# Designing a minibinder for ribonuclease P protein component 2

The site on ribonuclease P protein component 2 from Methanomicrobiales poses a problem of mixed chemistry. Spread over helices, strands and a loop, it sets greasy side chains among threonines, exposed backbone and charges of both signs. A binder has to cover the nonpolar parts without stranding polar groups away from water.

Target sequence: MKPLPPTLRENRRYVLARIRPSTIVADERDWHIAISEAVSSLYGDITAAEIHAGTIRQEGAYLIIRCKRGWEDKLSTALTTVRAVHQTPVHLQAISTSGTIKALKKKIRPVITGDEVTCVINGSDHSGIYYADGNIDLIRRDMKGQEVVFLTKDDMESFHATTTKSDGI

Starting binder, 70 residues: SRLLNVFQKYYRLLGVAKSKAEKEEILRKGKKAMAKVVKEDGKSMSGKERKKLIEQFNLLVKPMEKDVNQ

Predicted complex (target, then binder):
């Protein structure tokens, strides 16, 4: 396969996103549908066509998404509004942008494990996974859908959230 | 950006809220926190840059309001 001409390579950019929680896997078609819907819902179909989000690749707990040069910030914004991929609740955390996939791959990190916890926010109980780095992924589960909420240690303090390990230890 | 980070936090919290009253409180706090970022970050910006920041704020408020009203 011949490499793309330099001008075509300069006309595209890439966004690296972290998938939360890290165990979610979906095929590239389902990621494309979720992301395209988020972009269109936020900006409308005309702007979505200009962004031209595509060629989505999952690498472990990360996604690499292509867009037209100059649109990477708007794509990154739209990614944060994704709530599910093929009915599986997910949060996409925009990490970085680059002109090359190689530069983004250097930022991919191994998945850290966490403990199942109950997190109380505003008097409401939420199931979640509390990680050693102090971050938490909250998961709301019901018959109609689930939501994933990523909170940092600072977010937990801001909301006066408390946690209790699910196994009572 | 700081604005996007604040938006993400509150938008995710809307997703776990169990009642409309809880969603309305999260929306109120989120809009206030986002407006504070716009005010603070806008002080050091050119008029063109500040206009872009205000436009992003208005754009991001819409999905939050839509979520509360569903």
């Amino acid at each position: 396969m011949k490499p793309l001409p330099p001008t075509l390579r300069e006309n595209r950019r890439y966004v690296l996103a972290r998938i939360r929680p890290s165990t979610i896997v979906a095929d590239e078609r389902d990621w494309h549908i979720a992301i395209s819907e988020a972009v269109s819902s936020l900006y409308g179909d005309i702007t979505a066509a200009e962004i031209h989000a595509g060629t989505i690749r999952q690498e472990g707990a990360y996604l690499i998404i292509r867009c037209k040069r100059g649109w990477e910030d708007k794509l990154s914004t739209a990614l944060t509004t994704v709530r599910a991929v093929h009915q599986t609740p997910v949060h996409l955390q925009a990490i970085s942008t680059s002109g090359t996939i190689k530069a983004l791959k250097k930022k991919i990190r191994p998945v850290i494990t966490g403990d199942e916890v109950t997190c109380v926010i505003n008097g409401s109980d939420h199931s979640g996974i509390y990680y050693a780095d102090g971050n938490i992924d909250l998961i709301r589960r019901d018959m109609k859908g689930q939501e994933v909420v990523f909170l940092t240690k600072d977010d937990m303090e801001s909301f006066h959230a408390t946690t209790t390990k699910s196994d009572g230890i | 950006s700081r604005l996007l980070n604040v938006f993400q936090k509150y938008y995710r919290l809307l997703g776990v809220a169990k009642s409309k009253a809880e969603k309305e409180e999260i929306l109120r706090k989120g809009k206030k926190a986002m407006a504070k970022v716009v005010k603070e970050d806008g002080k050091s910006m050119s008029g063109k840059e500040r206009k872009k920041l205000i436009e992003q704020f208005n754009l991001l408020v819409k999905p939050m309001e839509k979520d509360v009203n569903q």

All structures and binding effects here are model predictions, and experiments might show something different. Each design is made from the running best and compared with it.

## Q8K/R12I

In the binder's first helix, Q8 rests on target T80, while R12 lies against target H91, V149 and F150, hydrogen-bonding to H91 and the F150 backbone. The design comes out far behind in the prediction, with no reliable placement. Isoleucine cannot make arginine's side-chain hydrogen bonds, but either substitution could be responsible.

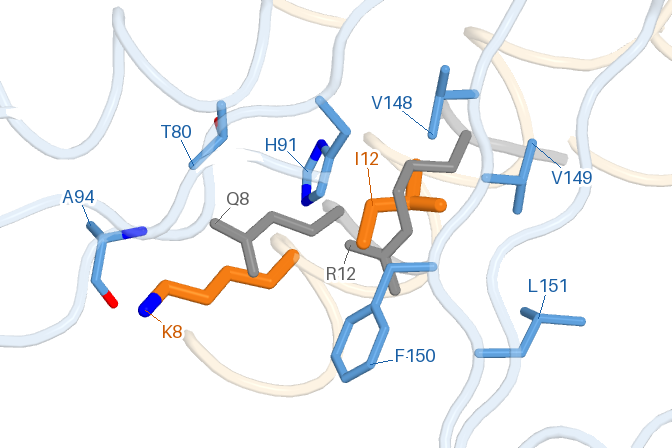
Q8K/R12I laid onto the earlier pose near target T80, H91 and F150, with old side chains gray, new ones orange and target residues blue. Here and below, any dashes link polar atoms that lie close in one sampled model; some don't hold up in repeat predictions, and the text doesn't count them.

## F7Y/L13M/E22L/L59H

Binder F7 touches target T81, L13 touches I121 and F159, and E22, in the second helix, grazes the surface around H126. L59, in the third helix, meets target L42 and Y43. This design scores far below the running best and has no dependable pose. Added polarity at 7 and 59 may hurt, though the four effects cannot be separated.

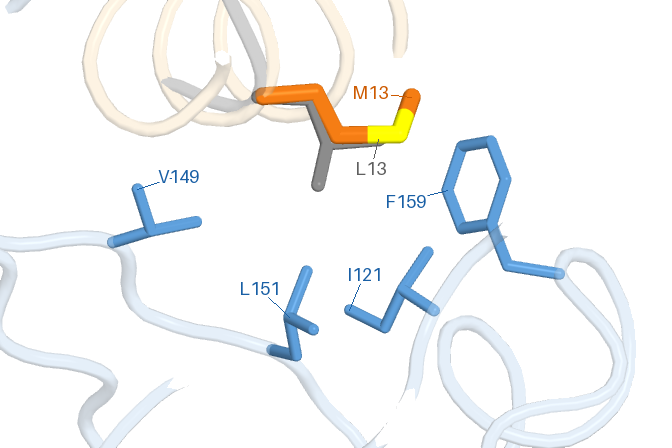
L13M laid onto the earlier pose near target I121 and F159.

## R12W/A35K

Binder R12 reaches target H91, V149 and F150, whereas A35, in the second helix, has no lasting contact. Predicted binding is improved, and the pair is carried forward.

W12 lies against target V148 and V149 and hydrogen-bonds to the V148 backbone. Binder Q8 also gains a hydrogen bond to the target's L92 backbone. A broad indole ring plausibly suits these nonpolar strand residues. K35 stays off the interface, making W12 the likelier contributor, though the two are not separated.

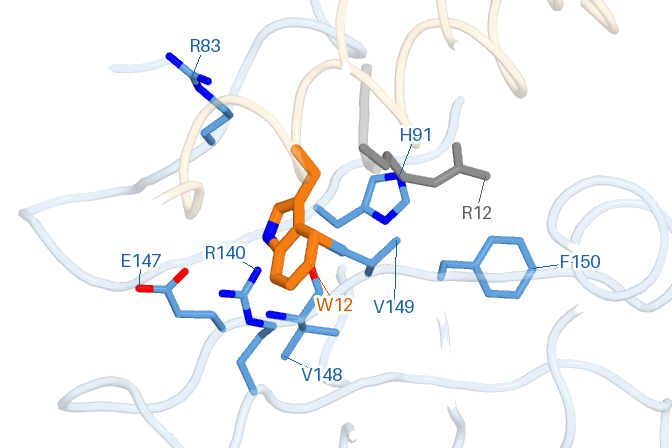
R12W beside target H91, V148, V149 and F150.

## K9M/Y11Q

Binder K9 stretches along the target strands, hydrogen-bonding to the F150 backbone and forming a salt bridge with D155. Y11 contacts target T81 and R83. The design is predicted to bind much more weakly, and the model cannot place it with confidence. Losing the charge, the ring or both could explain this.

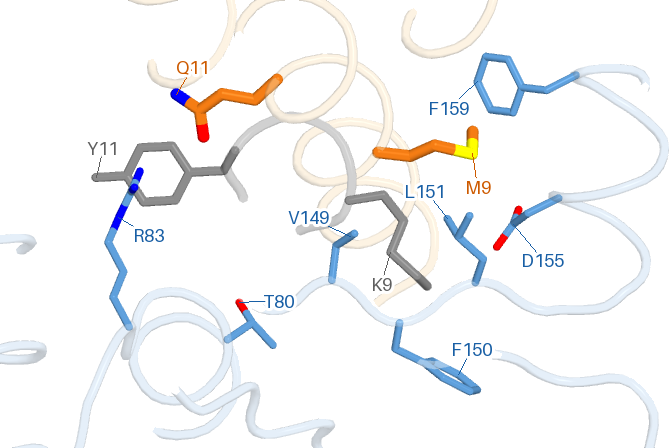
K9M/Y11Q near target R83, F150 and D155.

## L59I

Binder L59 sits against target L42 and Y43. Isoleucine comes out ahead in the prediction and joins the running best. It touches the same residues, so the contacts do not explain the gain; its branching may simply fit better.

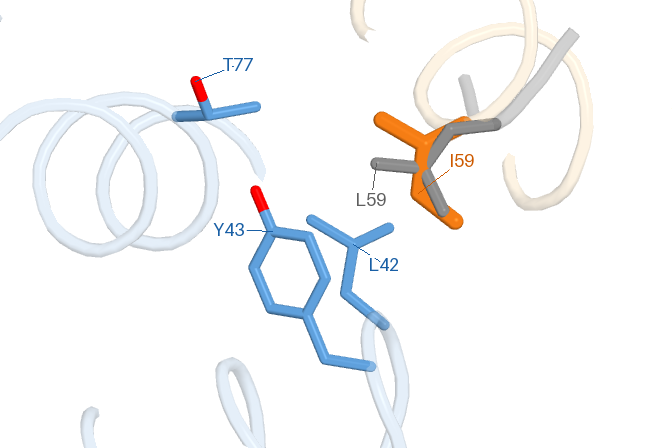
L59I beside target L42 and Y43.

## F7L/I26A

Binder F7 now covers target T80 and T81, while I26, in the second helix, makes no regular contact. Predicted binding is sharply reduced, and no trustworthy pose emerges. Leucine may cover the threonines poorly, or alanine may loosen the binder's own fold.

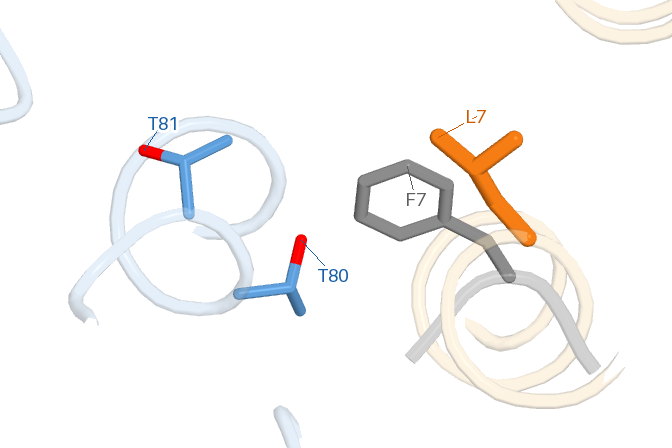
F7L beside target T80 and T81.

## L14K

Binder L14, in the first helix, only brushes target R83. The design scores far below the running best. K14 finds no stable partner, and binder Y11 trades its backbone hydrogen bond to R83 for one through its side chain. A positive charge near the arginine may disturb this region.

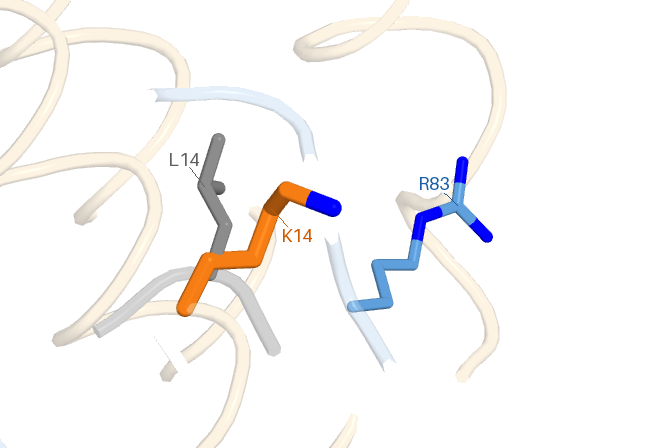
L14K near target R83.

## V16I

Binder V16, late in the first helix, leans on target R140. Predicted binding is essentially unchanged, so valine stays. Isoleucine keeps the same contact, suggesting that its extra carbon has little to cover.

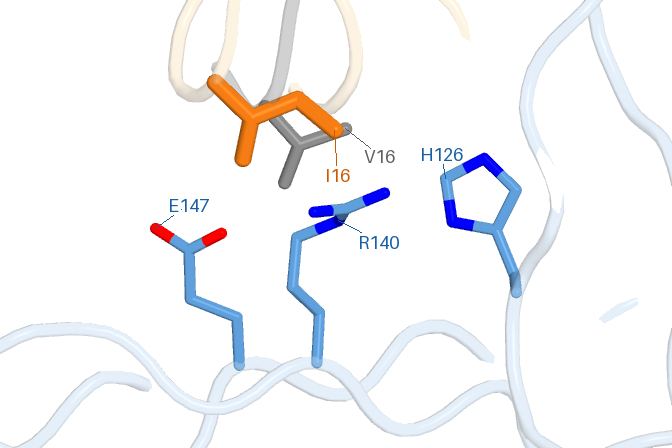
V16I near target H126 and R140.

## L13K/G30A/I59V/D67E

Binder L13 touches target F159, I59 touches L42 and Y43, and D67, in the third helix, pairs with R83. G30, in the second helix, has no steady partner. The design is predicted to bind more tightly, and all four substitutions are kept.

K13 forms a salt bridge with target D155, while V59 and E67 retain their predecessors' partners. Binder W12 gains target F150, although Y10 leaves F159. The new charge pair may help, as may alanine's preference for helices, but neither is isolated here.

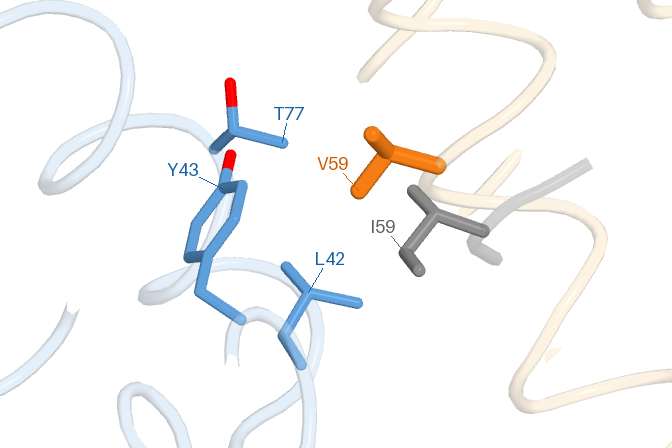
I59V beside target L42 and Y43.

## Q8E

Binder Q8 touches target T80 and H91 and hydrogen-bonds to the L92 backbone. The design falls far behind in the prediction. E8 still touches T80 and H91 and adds Q93, but the backbone bond disappears. Glutamate has nearly glutamine's shape yet lacks its hydrogen-bond donor, which is probably what matters.

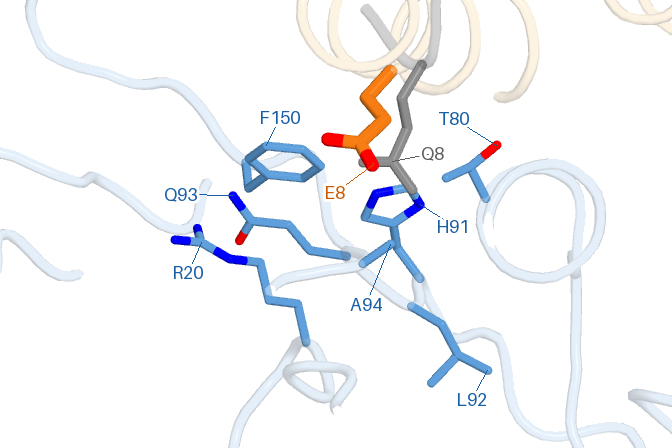
Q8E among target T80, H91, L92 and Q93.

## W12L/P63L

Binder W12 spans target H91, V149 and F150, and P63, in the third helix, touches L42. Predicted binding is greatly reduced. The binder repositions, L12 misses V149, and L63 additionally reaches target T81. Less coverage at 12 or more bulk at 63 could be the cause.

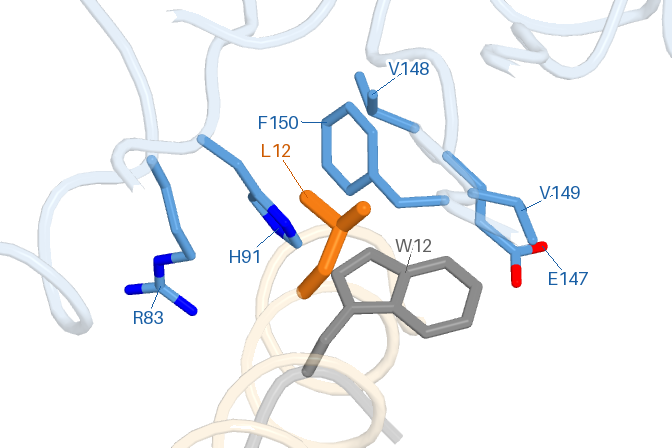
W12L beside target H91, V149 and F150.

## W12R

This substitution restores the starting residue where binder W12 covers target H91, V149 and F150. It scores far below the running best. In an altered pose, R12 hydrogen-bonds to the target's F150 backbone and pairs with D155, but leaves H91 and V149. These polar gains apparently cannot replace the ring's broad coverage.

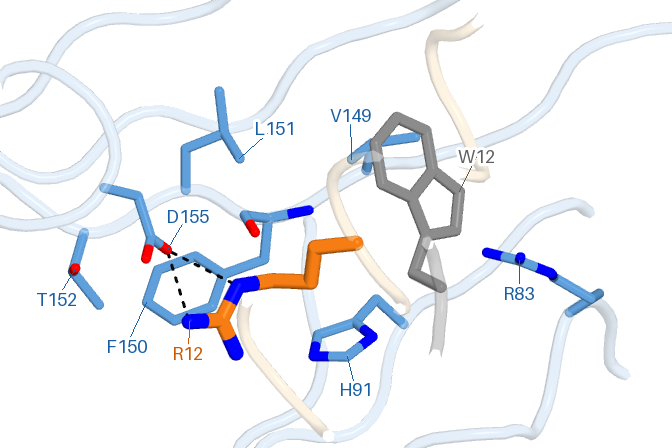
W12R near target H91, F150 and D155.

## F7N

Binder F7 lies across target T80 and T81. With asparagine, the design is predicted to bind far more weakly. N7 has no consistent contact, the binder moves, and both the Q8 bond to target L92 and the Y11 backbone bond to R83 vanish. The phenyl ring probably seats the helix for its neighbours, consistent with the earlier designs containing Y7 or L7.

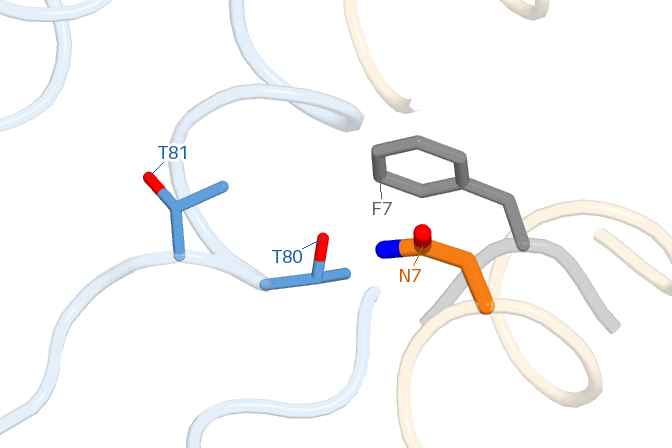
F7N near target T80 and T81.

## V59G/E67Y

Binder V59 contacts target L42 and Y43, and E67 pairs with R83. The design comes out far behind in the prediction, without a credible pose. Glycine removes a nonpolar side chain and tyrosine removes a charge; either loss might detach the third helix.

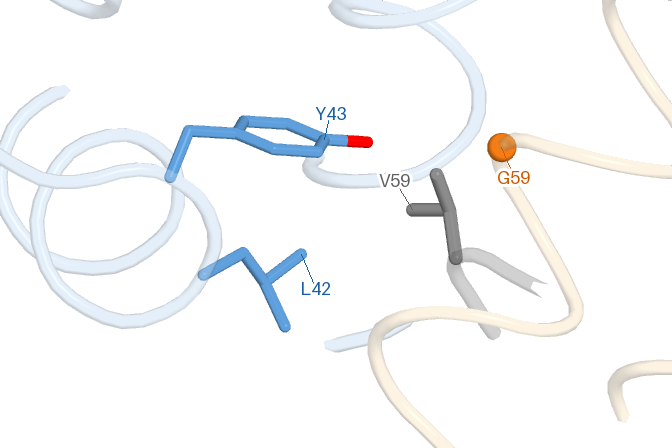
V59G beside target L42 and Y43.

## K13H

Binder K13 forms a salt bridge with target D155. Predicted binding is reduced. H13 only skims target I121 and N122, and binder W12 loses F150. Shorter and mostly neutral, histidine is presumably a poor partner for the aspartate.

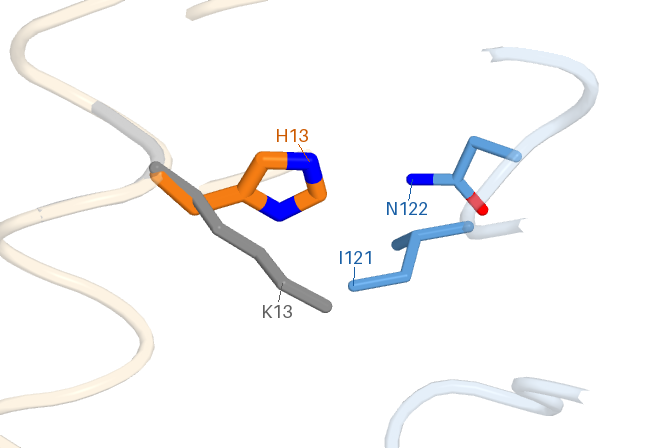
K13H near target I121 and N122, with the old binder laid onto the new pose.

## Q56E

Binder Q56, in the third helix, hydrogen-bonds to target T77. The design scores well below the running best, by a large margin. E56 scarcely reaches T77, and binder F7, Q8 and W12 lose their respective links to target T80, L92 and F150. The neutral amide may help position both helices.

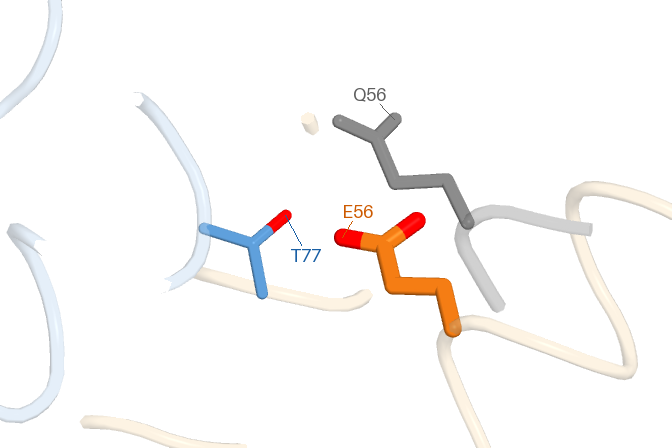
Q56E near target T77.

## Q8Y

Binder Q8 sits by target T80 and H91, bonded to the L92 backbone. The design is predicted to bind much more weakly. The binder settles differently, with Y8 against target H91, V149 and F150 and bonded to the F150 backbone, while W12 loses F150. Tyrosine seems to compete for tryptophan's surface and, like glutamate, gives up the L92 bond.

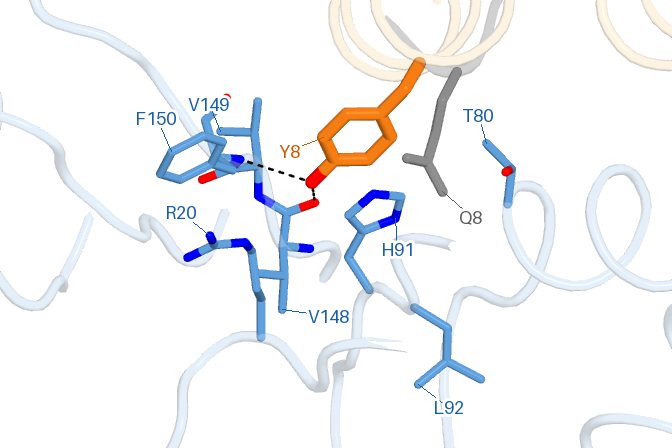
Q8Y among target H91, L92, V149 and F150.

## The final design

The best design overall carries R12W/L13K/G30A/A35K/L59V/D67E. It comes out far ahead of the start in the prediction, with a confidently modelled interface.

Final sequence: SRLLNVFQKYYWKLGVAKSKAEKEEILRKAKKAMKKVVKEDGKSMSGKERKKLIEQFNVLVKPMEKEVNQ

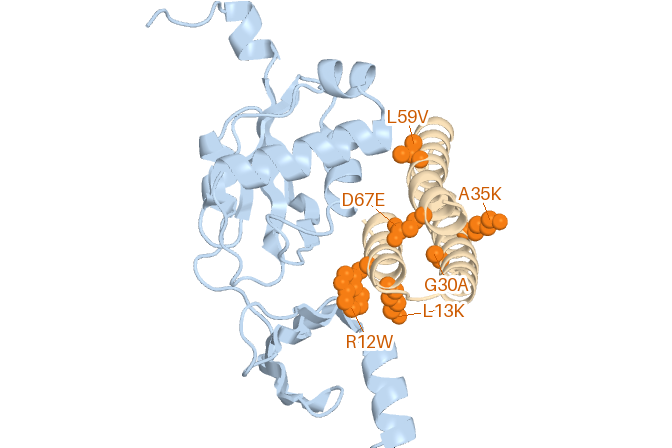
The final complex, with the target pale blue, the binder pale orange and side chains that differ from the start as orange spheres.

## What this target wants

On the binder's first helix, the predictions favor phenylalanine at 7 over target T80 and T81, and tryptophan at 12 across H91, V149 and F150. Between them, glutamine at 8 bonds to the target's L92 backbone, and lysine at 13 pairs with D155. Binder L4, K9 and Y11 also contribute contacts, though none is tested alone.

On the third helix, they favor glutamine at 56 against target T77 and a branched nonpolar residue at 59 against L42 and Y43. Every retained design also has an acid at 67 facing target R83.

The predictions disfavor glutamate at 8 or 56, tyrosine at 8, lysine at 14, histidine at 13, and giving up the rings at 7 or 12. New contacts do not appear to compensate when they come at the expense of these anchors.